# Mutating a Nanobody Against an Alphaproteobacterial Toxin

The target was a toxin from Alphaproteobacteria: MPAEERYSLRLTPQAEDDMEEIWLHGVAEWSPEQADRYIDGITAVFDLLCAMPGIARERPEFNPPVRIHPSGAHLIIYRTIGVRLDVLRVLGGRQNWPILLEVLE

The starting binder was a nanobody of 119 residues: ELQLVESGGGLVQAGGSLTVSCAASGDIFSIKKMGWSRQAPGKERELVAEIYFFGLTNYADTVKGRFTISRDNAKNTLYLQMNSLKPEDTAMYYCAANSRRGSDNYEHWGQGTQVTVSG

Predicted complex (target, then binder):
């Protein structure tokens, strides 16, 4: 049975900046069209997470606890608050993301 | 410099529909998100709807299901389709844009377009 209600989506200012940086990098390395397609891939995963927020386990080793789900070469760092899904960061998989997550906003 | 010009406001009867537009020109590459805010006489300005450069949209609870924000990238134009209009939707509607890193504040504003809902 499909759920009648999906979670609402919010990006933190840091996650908004992360998305912009990913797009700018893609434009510089490839093309605006390829950057758009890559971003579309990430936003499609946002939709999946809003429909199935528990698909990734909660990681209590971080404070606050977060969930982590991949998209392409990036990791989507998120949490839920009620029926809202907050995307906290979208970080490259080769970045030192555990340290970056200690400065969550 | 980034410029925002609204159009399409007017008088409409309750239950009716109206689309307002916002043409963006100048430094449009730096825009992270755009939105519509409204202000009725004697009230504070309120965010009605917003859209990120990557297509995510958010709406105020008071307009969910009735209003739709959209963007035509080829024309650099933002739209707000307003359906099932109510007298309480009467306000000056402002187009806004955010291009500042580390902030979700809107710093660029148009002059506004008046929407008046009668009846």
């Amino acid at each position: 049975m499909p759920a009648e209600e999906r979670y609402s989506l919010r990006l933190t200012p840091q996650a908004e900046d992360d998305m912009e940086e990913i797009w700018l990098h893609g434009v510089a390395e490839w093309s605006p069209e390829q950057a758009d397609r890559y971003i579309d891939g990430i936003t499609a995963v946002f939709d999946l997470l809003c429909a199935m927020p528990g698909i990734a386990r909660e990681r209590p080793e971080f404070n606050p606890p977060v969930r982590i789900h991949p998209s392409g070469a990036h990791l989507i760092i998120y949490r839920t608050i009620g029926v809202r899904l907050d995307v906290l960061r979208v970080l490259g998989g080769r970045q030192n993301w555990p340290i970056l997550l200690e400065v969550l906003e | 410099e980034l410029q925002l010009v609204e159009s399409g406001g007017g008088l409409v009867q309750a239950g009716g529909s109206l689309t307002v537009s916002c043409a963006a020109s100048g430094d449009i590459f730096s825009i992270k998100k755009m939105g519509w805010s409204r202000q009725a006489p004697g009230k504070e300005r309120e965010l009605v709807a917003e859209i990120y450069f990557f297509g995510l949209t958010n709406y105020a609870d008071t307009v969910k299901g009735r209003f739709t924000i959209s963007r035509d990238n080829a024309k650099n134009t933002l739209y707000l389709q307003m359906n099932s209009l109510k007298p309480e939707d009467t306000a000056m509607y402002y187009c806004a844009a955010n291009s500042r890193r580390g902030s979700d504040n809107y710093e660029h504003w148009g002059q506004g377009t008046q929407v008046t809902v009668s009846g």

Residues are numbered sequentially along each chain, without an antibody numbering scheme. The target site combined an acidic stretch (Glu16, Asp17, Glu20 and Glu21) with a largely nonpolar surface, formed by strand residues Leu9 and Leu11 and helical residues Met19, Trp23, Ile39 and Thr43. The binder faced the acids with Lys32 and Lys33 of its CDR1 loop and Arg101 of CDR3, while CDR2 covered the nonpolar surface.

All structures and binding outcomes here are predictions, with no experimental measurements behind them. Each mutant was made from, and compared with, the best design so far, called the working design.

## 1. Lys32 to Asp

Binder Lys32 formed salt bridges with target Glu16 and Asp17. In the prediction, the Asp mutant looked like a step backward and was dropped. It could not be placed reliably on the target, plausibly because a negative charge now faced the acids.

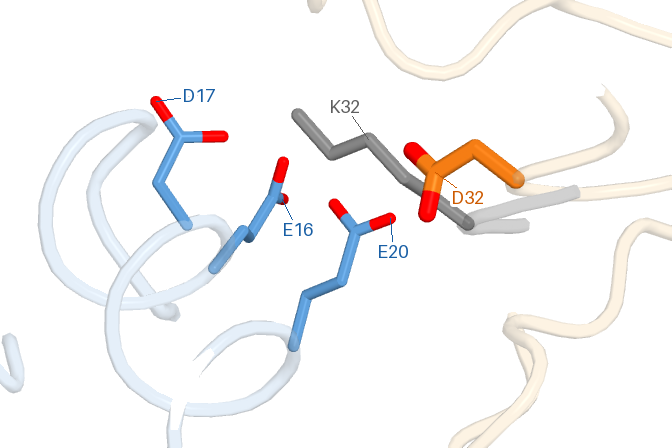
Lys32 to Asp is shown with the old side chain in gray, the new in orange, and target Glu16, Asp17 and Glu20 in blue. Here and below, any dashes link polar atoms that lie close in one sampled model; the text counts only contacts that most of the models share.

## 2. Arg101 to Tyr and Asn105 to Pro

Binder Arg101 touched target Asp17 and paired with Glu20 and Glu21, whereas binder Asn105 made no consistent contact. Together, the mutations were computed to reduce affinity, and no dependable binding geometry emerged. Lost charge pairing was a likely cause, although proline could also have distorted CDR3.

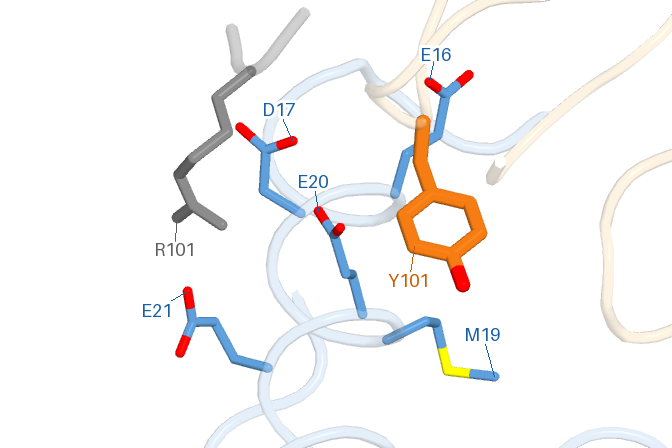
Arg101 to Tyr is overlaid on the earlier pose, near target Glu16, Asp17, Glu20 and Glu21.

## 3. Phe29 to Ser and Tyr52 to Ile

Binder Tyr52 lay against target Glu16 and hydrogen-bonded to it; binder Phe29 had no lasting contact. The mutant was expected to bind less tightly than the working design, and its placement was uncertain. Isoleucine lacks tyrosine's ring and hydroxyl, but either mutation could have been responsible.

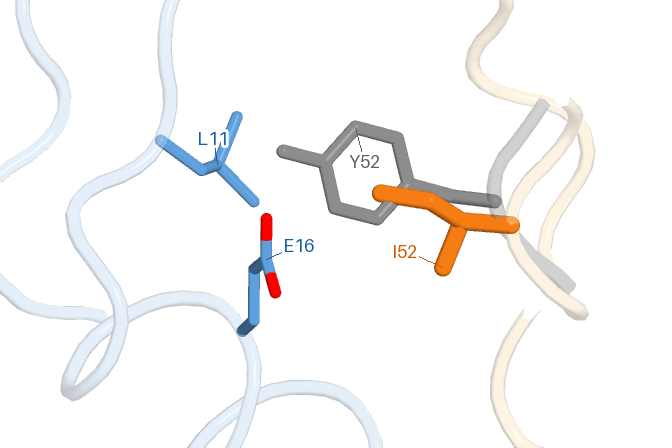
Tyr52 to Ile appears beside target Leu11 and Glu16.

## 4. Ile28 to Thr

Ile28, in CDR1, had no regular partner on the target. With threonine there, predicted affinity was neither raised nor lowered. Threonine likewise made no persistent contact, which probably explained the tolerance. The starting sequence remained the working design.

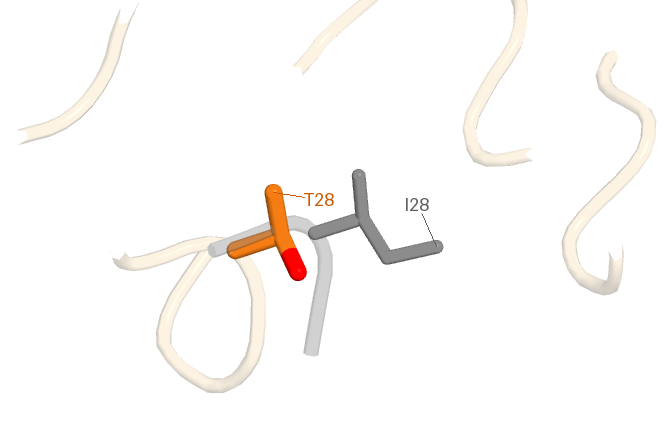
Ile28 to Thr is shown with no target residue near enough to draw.

## 5. Leu56 to Arg

Leu56, in CDR2, rested against target Leu9. The Arg mutant looked like a setback for predicted binding, and no reliable complex was obtained. A charged group was presumably costly to accommodate beside the strand's nonpolar side chains.

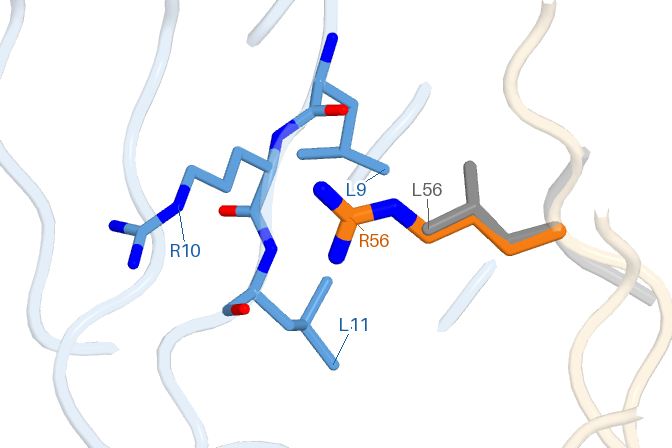
Leu56 to Arg is overlaid on the earlier pose, beside target Leu9, Arg10 and Leu11.

## 6. Tyr52 to Ile and Phe54 to Gly

Binder Tyr52 engaged target Glu16, and binder Phe54 nestled among target Leu11, Met19, Ile39 and Thr43. For the modelled complex, this pair was an affinity-reducing change that left the pose unresolved. Removing the phenyl ring probably emptied a hydrophobic pocket, though its effect could not be separated from that of Ile52.

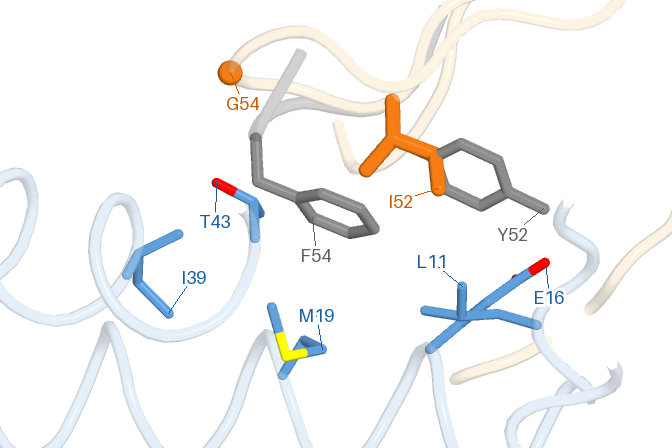
Phe54 to Gly and Tyr52 to Ile are overlaid on the earlier pose, with target Leu11, Glu16, Met19, Ile39 and Thr43.

## 7. Lys32 to Asn

This mutation put a neutral amide in place of the lysine that paired with target Glu16 and Asp17. The mutant was predicted to bind less tightly and could not be positioned with confidence. Since both Asn and Asp fell short, the positive charge itself seemed to matter, and Lys32 stayed.

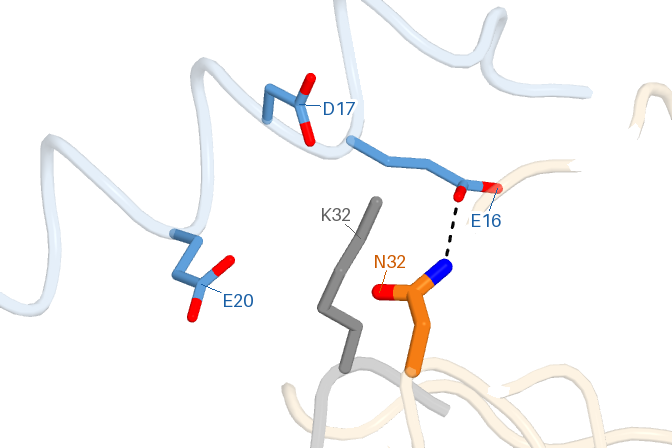
Lys32 to Asn appears with target Glu16, Asp17 and Glu20.

## 8. Phe53 to Trp

Phe53, in CDR2, lay across target Met19, Glu20 and Trp23. Tryptophan raised the predicted affinity and entered the working design.

It touched the same residues, so its broader ring may simply have covered that helical surface better. Elsewhere, binder Tyr52 met target Leu11, binder Asp104 met target Pro13, and binder Asn58 hydrogen-bonded to the backbone of target Leu9. Target Glu16 lost its salt bridge to binder Lys32 and its hydrogen bond to Tyr52.

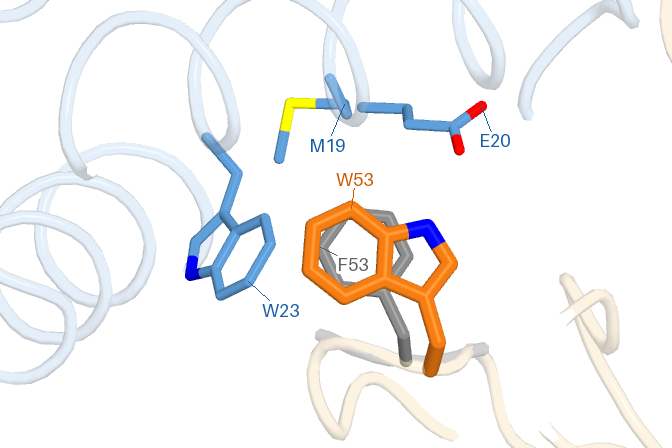
Phe53 to Trp is shown against target Met19, Glu20 and Trp23.

## 9. Leu56 to Met

Binder Leu56 touched only Leu9 of the target. The Met mutant looked like an improvement in predicted binding and was carried forward.

Methionine kept that contact and reached target Thr43, Phe46 and Asp47, suggesting that a longer, uncharged side chain could bridge strand and helix. Binder Phe54 exchanged target Ile39 for Phe46, and binder Lys32 switched from target Asp17 to Glu16.

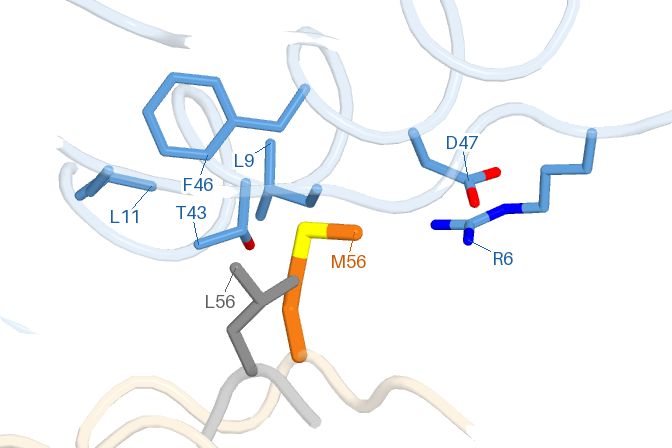
Leu56 to Met appears among target Arg6, Leu9, Leu11, Thr43, Phe46 and Asp47.

## 10. Ser99 to Asp and Arg101 to Lys

In CDR3, Ser99 had no consistent contact, while Arg101 now paired with target Asp17. The double mutation was computed to enhance affinity, and both changes were kept.

Lys101 formed a salt bridge with target Glu20, and binder Lys32 regained target Asp17. Asp99 found no steady partner on the target. The charges may have been better arranged, but neither mutation could be credited alone.

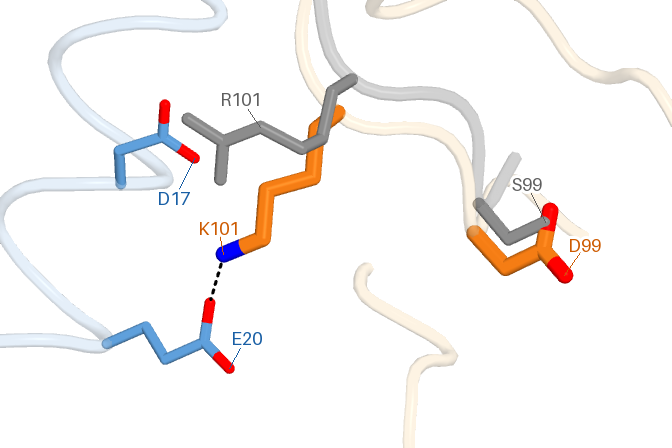
Arg101 to Lys and Ser99 to Asp are shown with target Asp17 and Glu20.

## 11. Met56 to Phe

Binder Met56 spanned target Leu9, Thr43, Phe46 and Asp47. The Phe mutant was expected to bind more tightly and became the working design. The ring preserved those contacts and added target Arg6 and Cys50, probably filling the space between strand and helix more completely with a less flexible side chain.

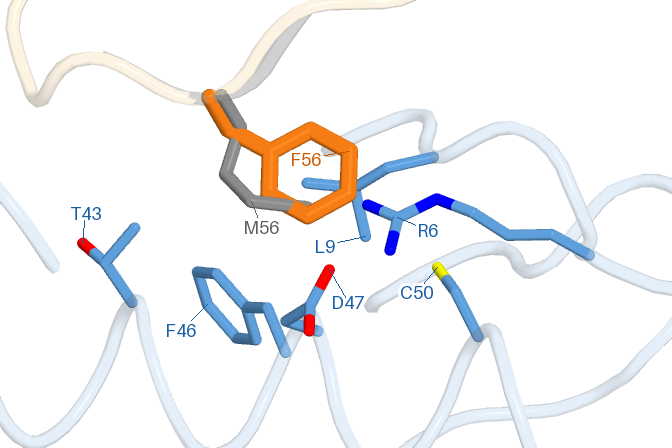
Met56 to Phe appears among target Arg6, Leu9, Thr43, Phe46, Asp47 and Cys50.

## 12. Phe56 to Met and Asn58 to Leu

Binder Phe56 bridged strand and helix, while Asn58 touched target Ser8 and Leu9 and hydrogen-bonded to the latter's backbone. Relative to the working design, predicted affinity was lowered.

The pose shifted, leaving Met56 against target Leu11, Thr43 and Phe46, and binder Leu58 against target Leu9. Binder Trp53 gained contacts with target Glu16 and Glu20, but binder Tyr52 lost its hold on target Leu11 and Glu16. Methionine had already trailed phenylalanine, so any added cost of losing the Asn58 hydrogen bond remained uncertain.

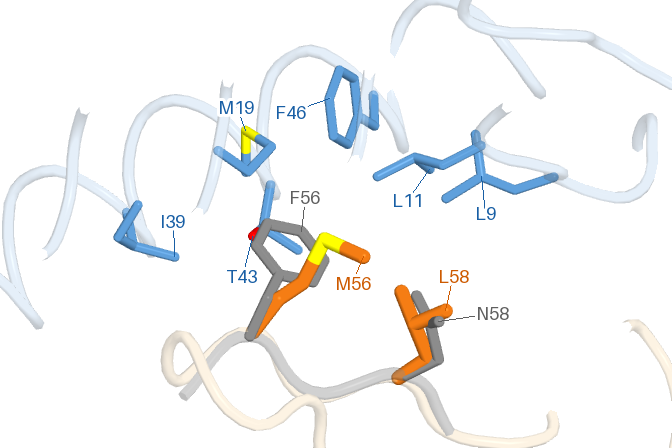
Phe56 to Met and Asn58 to Leu are shown with the old binder overlaid on the new pose, near target Leu9, Leu11, Thr43 and Phe46.

## 13. Tyr52 to Arg and Asp104 to Phe

Binder Tyr52 touched target Leu11 and Glu16 and hydrogen-bonded to the Leu11 backbone. Binder Asp104 paired with target Arg10 and touched Pro13. In the prediction, the mutant looked like a large step backward, with no trustworthy pose. It removed an acid and introduced a base near target Arg10, a plausible electrostatic penalty, though the individual contributions were unknown.

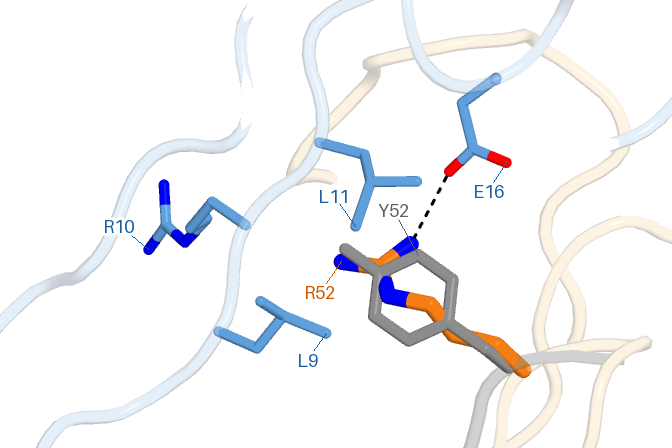
Tyr52 to Arg appears beside target Leu9, Arg10, Leu11 and Glu16.

## 14. Tyr52 to Trp

Here binder Tyr52, lying against target Leu11 and Glu16, was mutated alone. The change was computed to reduce affinity sharply.

Tryptophan touched target Leu9 and Leu11 but lacked the backbone hydrogen bond and the Glu16 contact, and binder Asn58 lost target Ser8. New polar interactions from binder Lys32, Lys101 and the Phe54 backbone did not compensate. The position apparently depended on tyrosine's shape and hydroxyl.

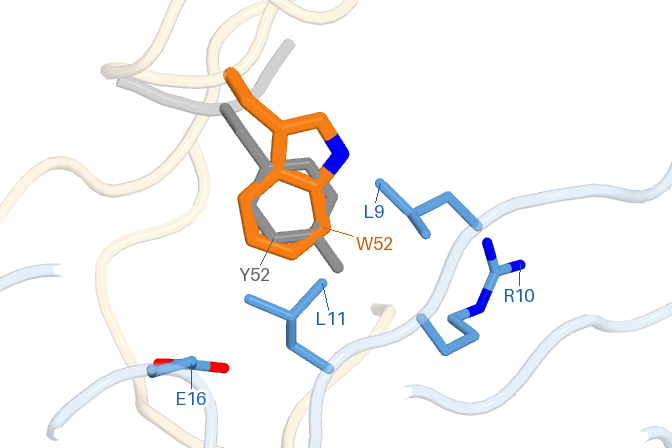
Tyr52 to Trp is shown with target Leu9, Arg10, Leu11 and Glu16.

## 15. Phe56 to Leu

This mutation restored the original leucine where Phe56 reached from target Arg6 and Leu9 to the helix bearing Phe46. The mutant was expected to bind far less tightly.

Leucine touched only target Leu9. Binder Phe54 lost target Phe46 and binder Asn58 lost target Ser8, although binder Lys32 and Gly102 gained polar contacts. Hydrophobicity without sufficient reach appeared inadequate here.

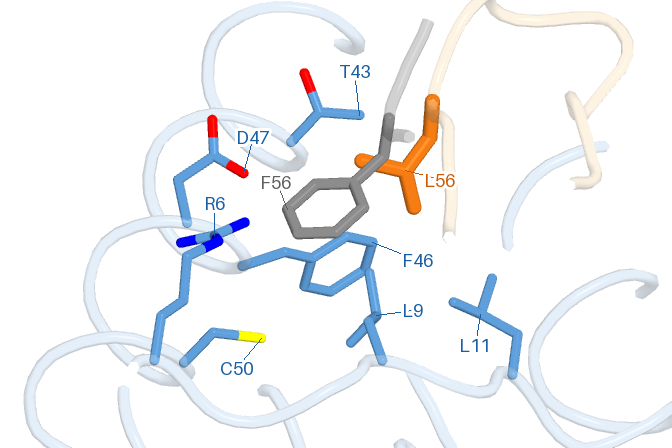
Phe56 to Leu appears among target Arg6, Leu9, Thr43, Phe46, Asp47 and Cys50.

## 16. Trp53 to Phe

Binder Trp53 now rested on target Met19, Trp23 and Ile39. Restoring phenylalanine greatly lowered the predicted affinity, so tryptophan stayed.

The smaller ring touched target Met19, Glu20 and Trp23 but missed Ile39. Binder Phe54, Phe56 and Asn58 lost target Phe46, Asp47 and Ser8, respectively, and binder Asp104 approached the like charge of target Glu16. Tryptophan may therefore have helped seat the whole CDR2 loop.

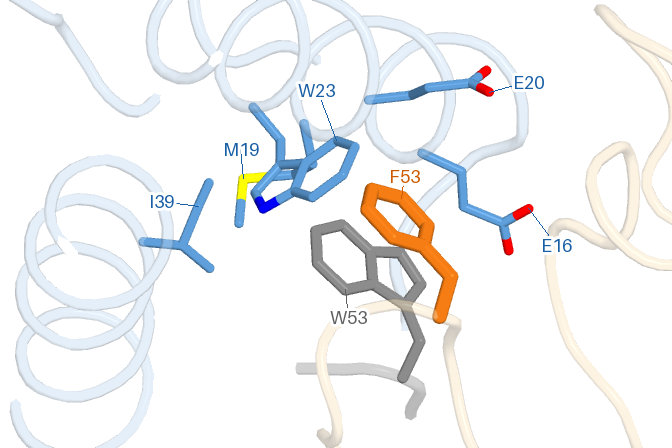
Trp53 to Phe is shown with target Glu16, Met19, Glu20, Trp23 and Ile39.

## The resulting design

The best design overall was mutant 11: ELQLVESGGGLVQAGGSLTVSCAASGDIFSIKKMGWSRQAPGKERELVAEIYWFGFTNYADTVKGRFTISRDNAKNTLYLQMNSLKPEDTAMYYCAANDRKGSDNYEHWGQGTQVTVSG

It carried Phe53 to Trp, Leu56 to Phe, Ser99 to Asp and Arg101 to Lys. Its interface was modelled with confidence, and it was predicted to bind far better than the starting nanobody.

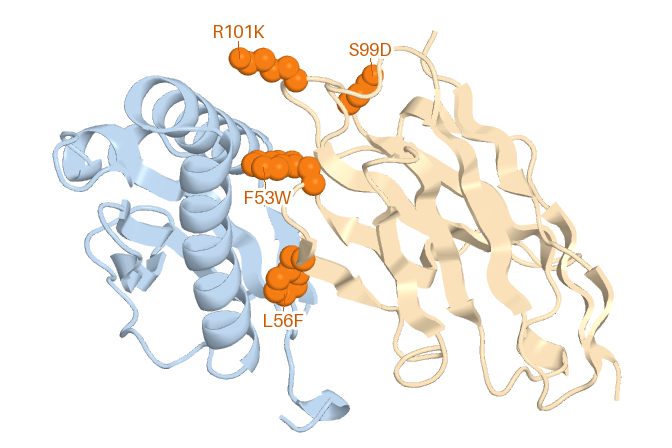
The final complex is shown with the target in pale blue, the binder in pale orange, and side chains that differ from the start as orange spheres.

## What this target wants from a binder

The predictions favored an aromatic CDR2 core: Trp53 over target Met19 and Trp23, binder Phe54 in the adjoining nonpolar pocket, and binder Phe56 reaching from target Leu9 to Phe46 and Cys50. Binder Tyr52 and Asn58 added hydrogen bonds to the backbone of the target strand. Around this core, the favored design matched charges, with binder Lys32 and Lys101 facing the acidic helix and binder Asp104 pairing with target Arg10. The evidence was less direct for positions 54, 58, 101 and 104, which were never mutated alone.

The predictions argued against neutralizing or reversing Lys32, replacing Tyr52 even with tryptophan, shrinking Trp53, or placing a short or charged side chain at position 56. Larger rings were favored where they extended nonpolar contact while leaving the backbone hydrogen bonds intact.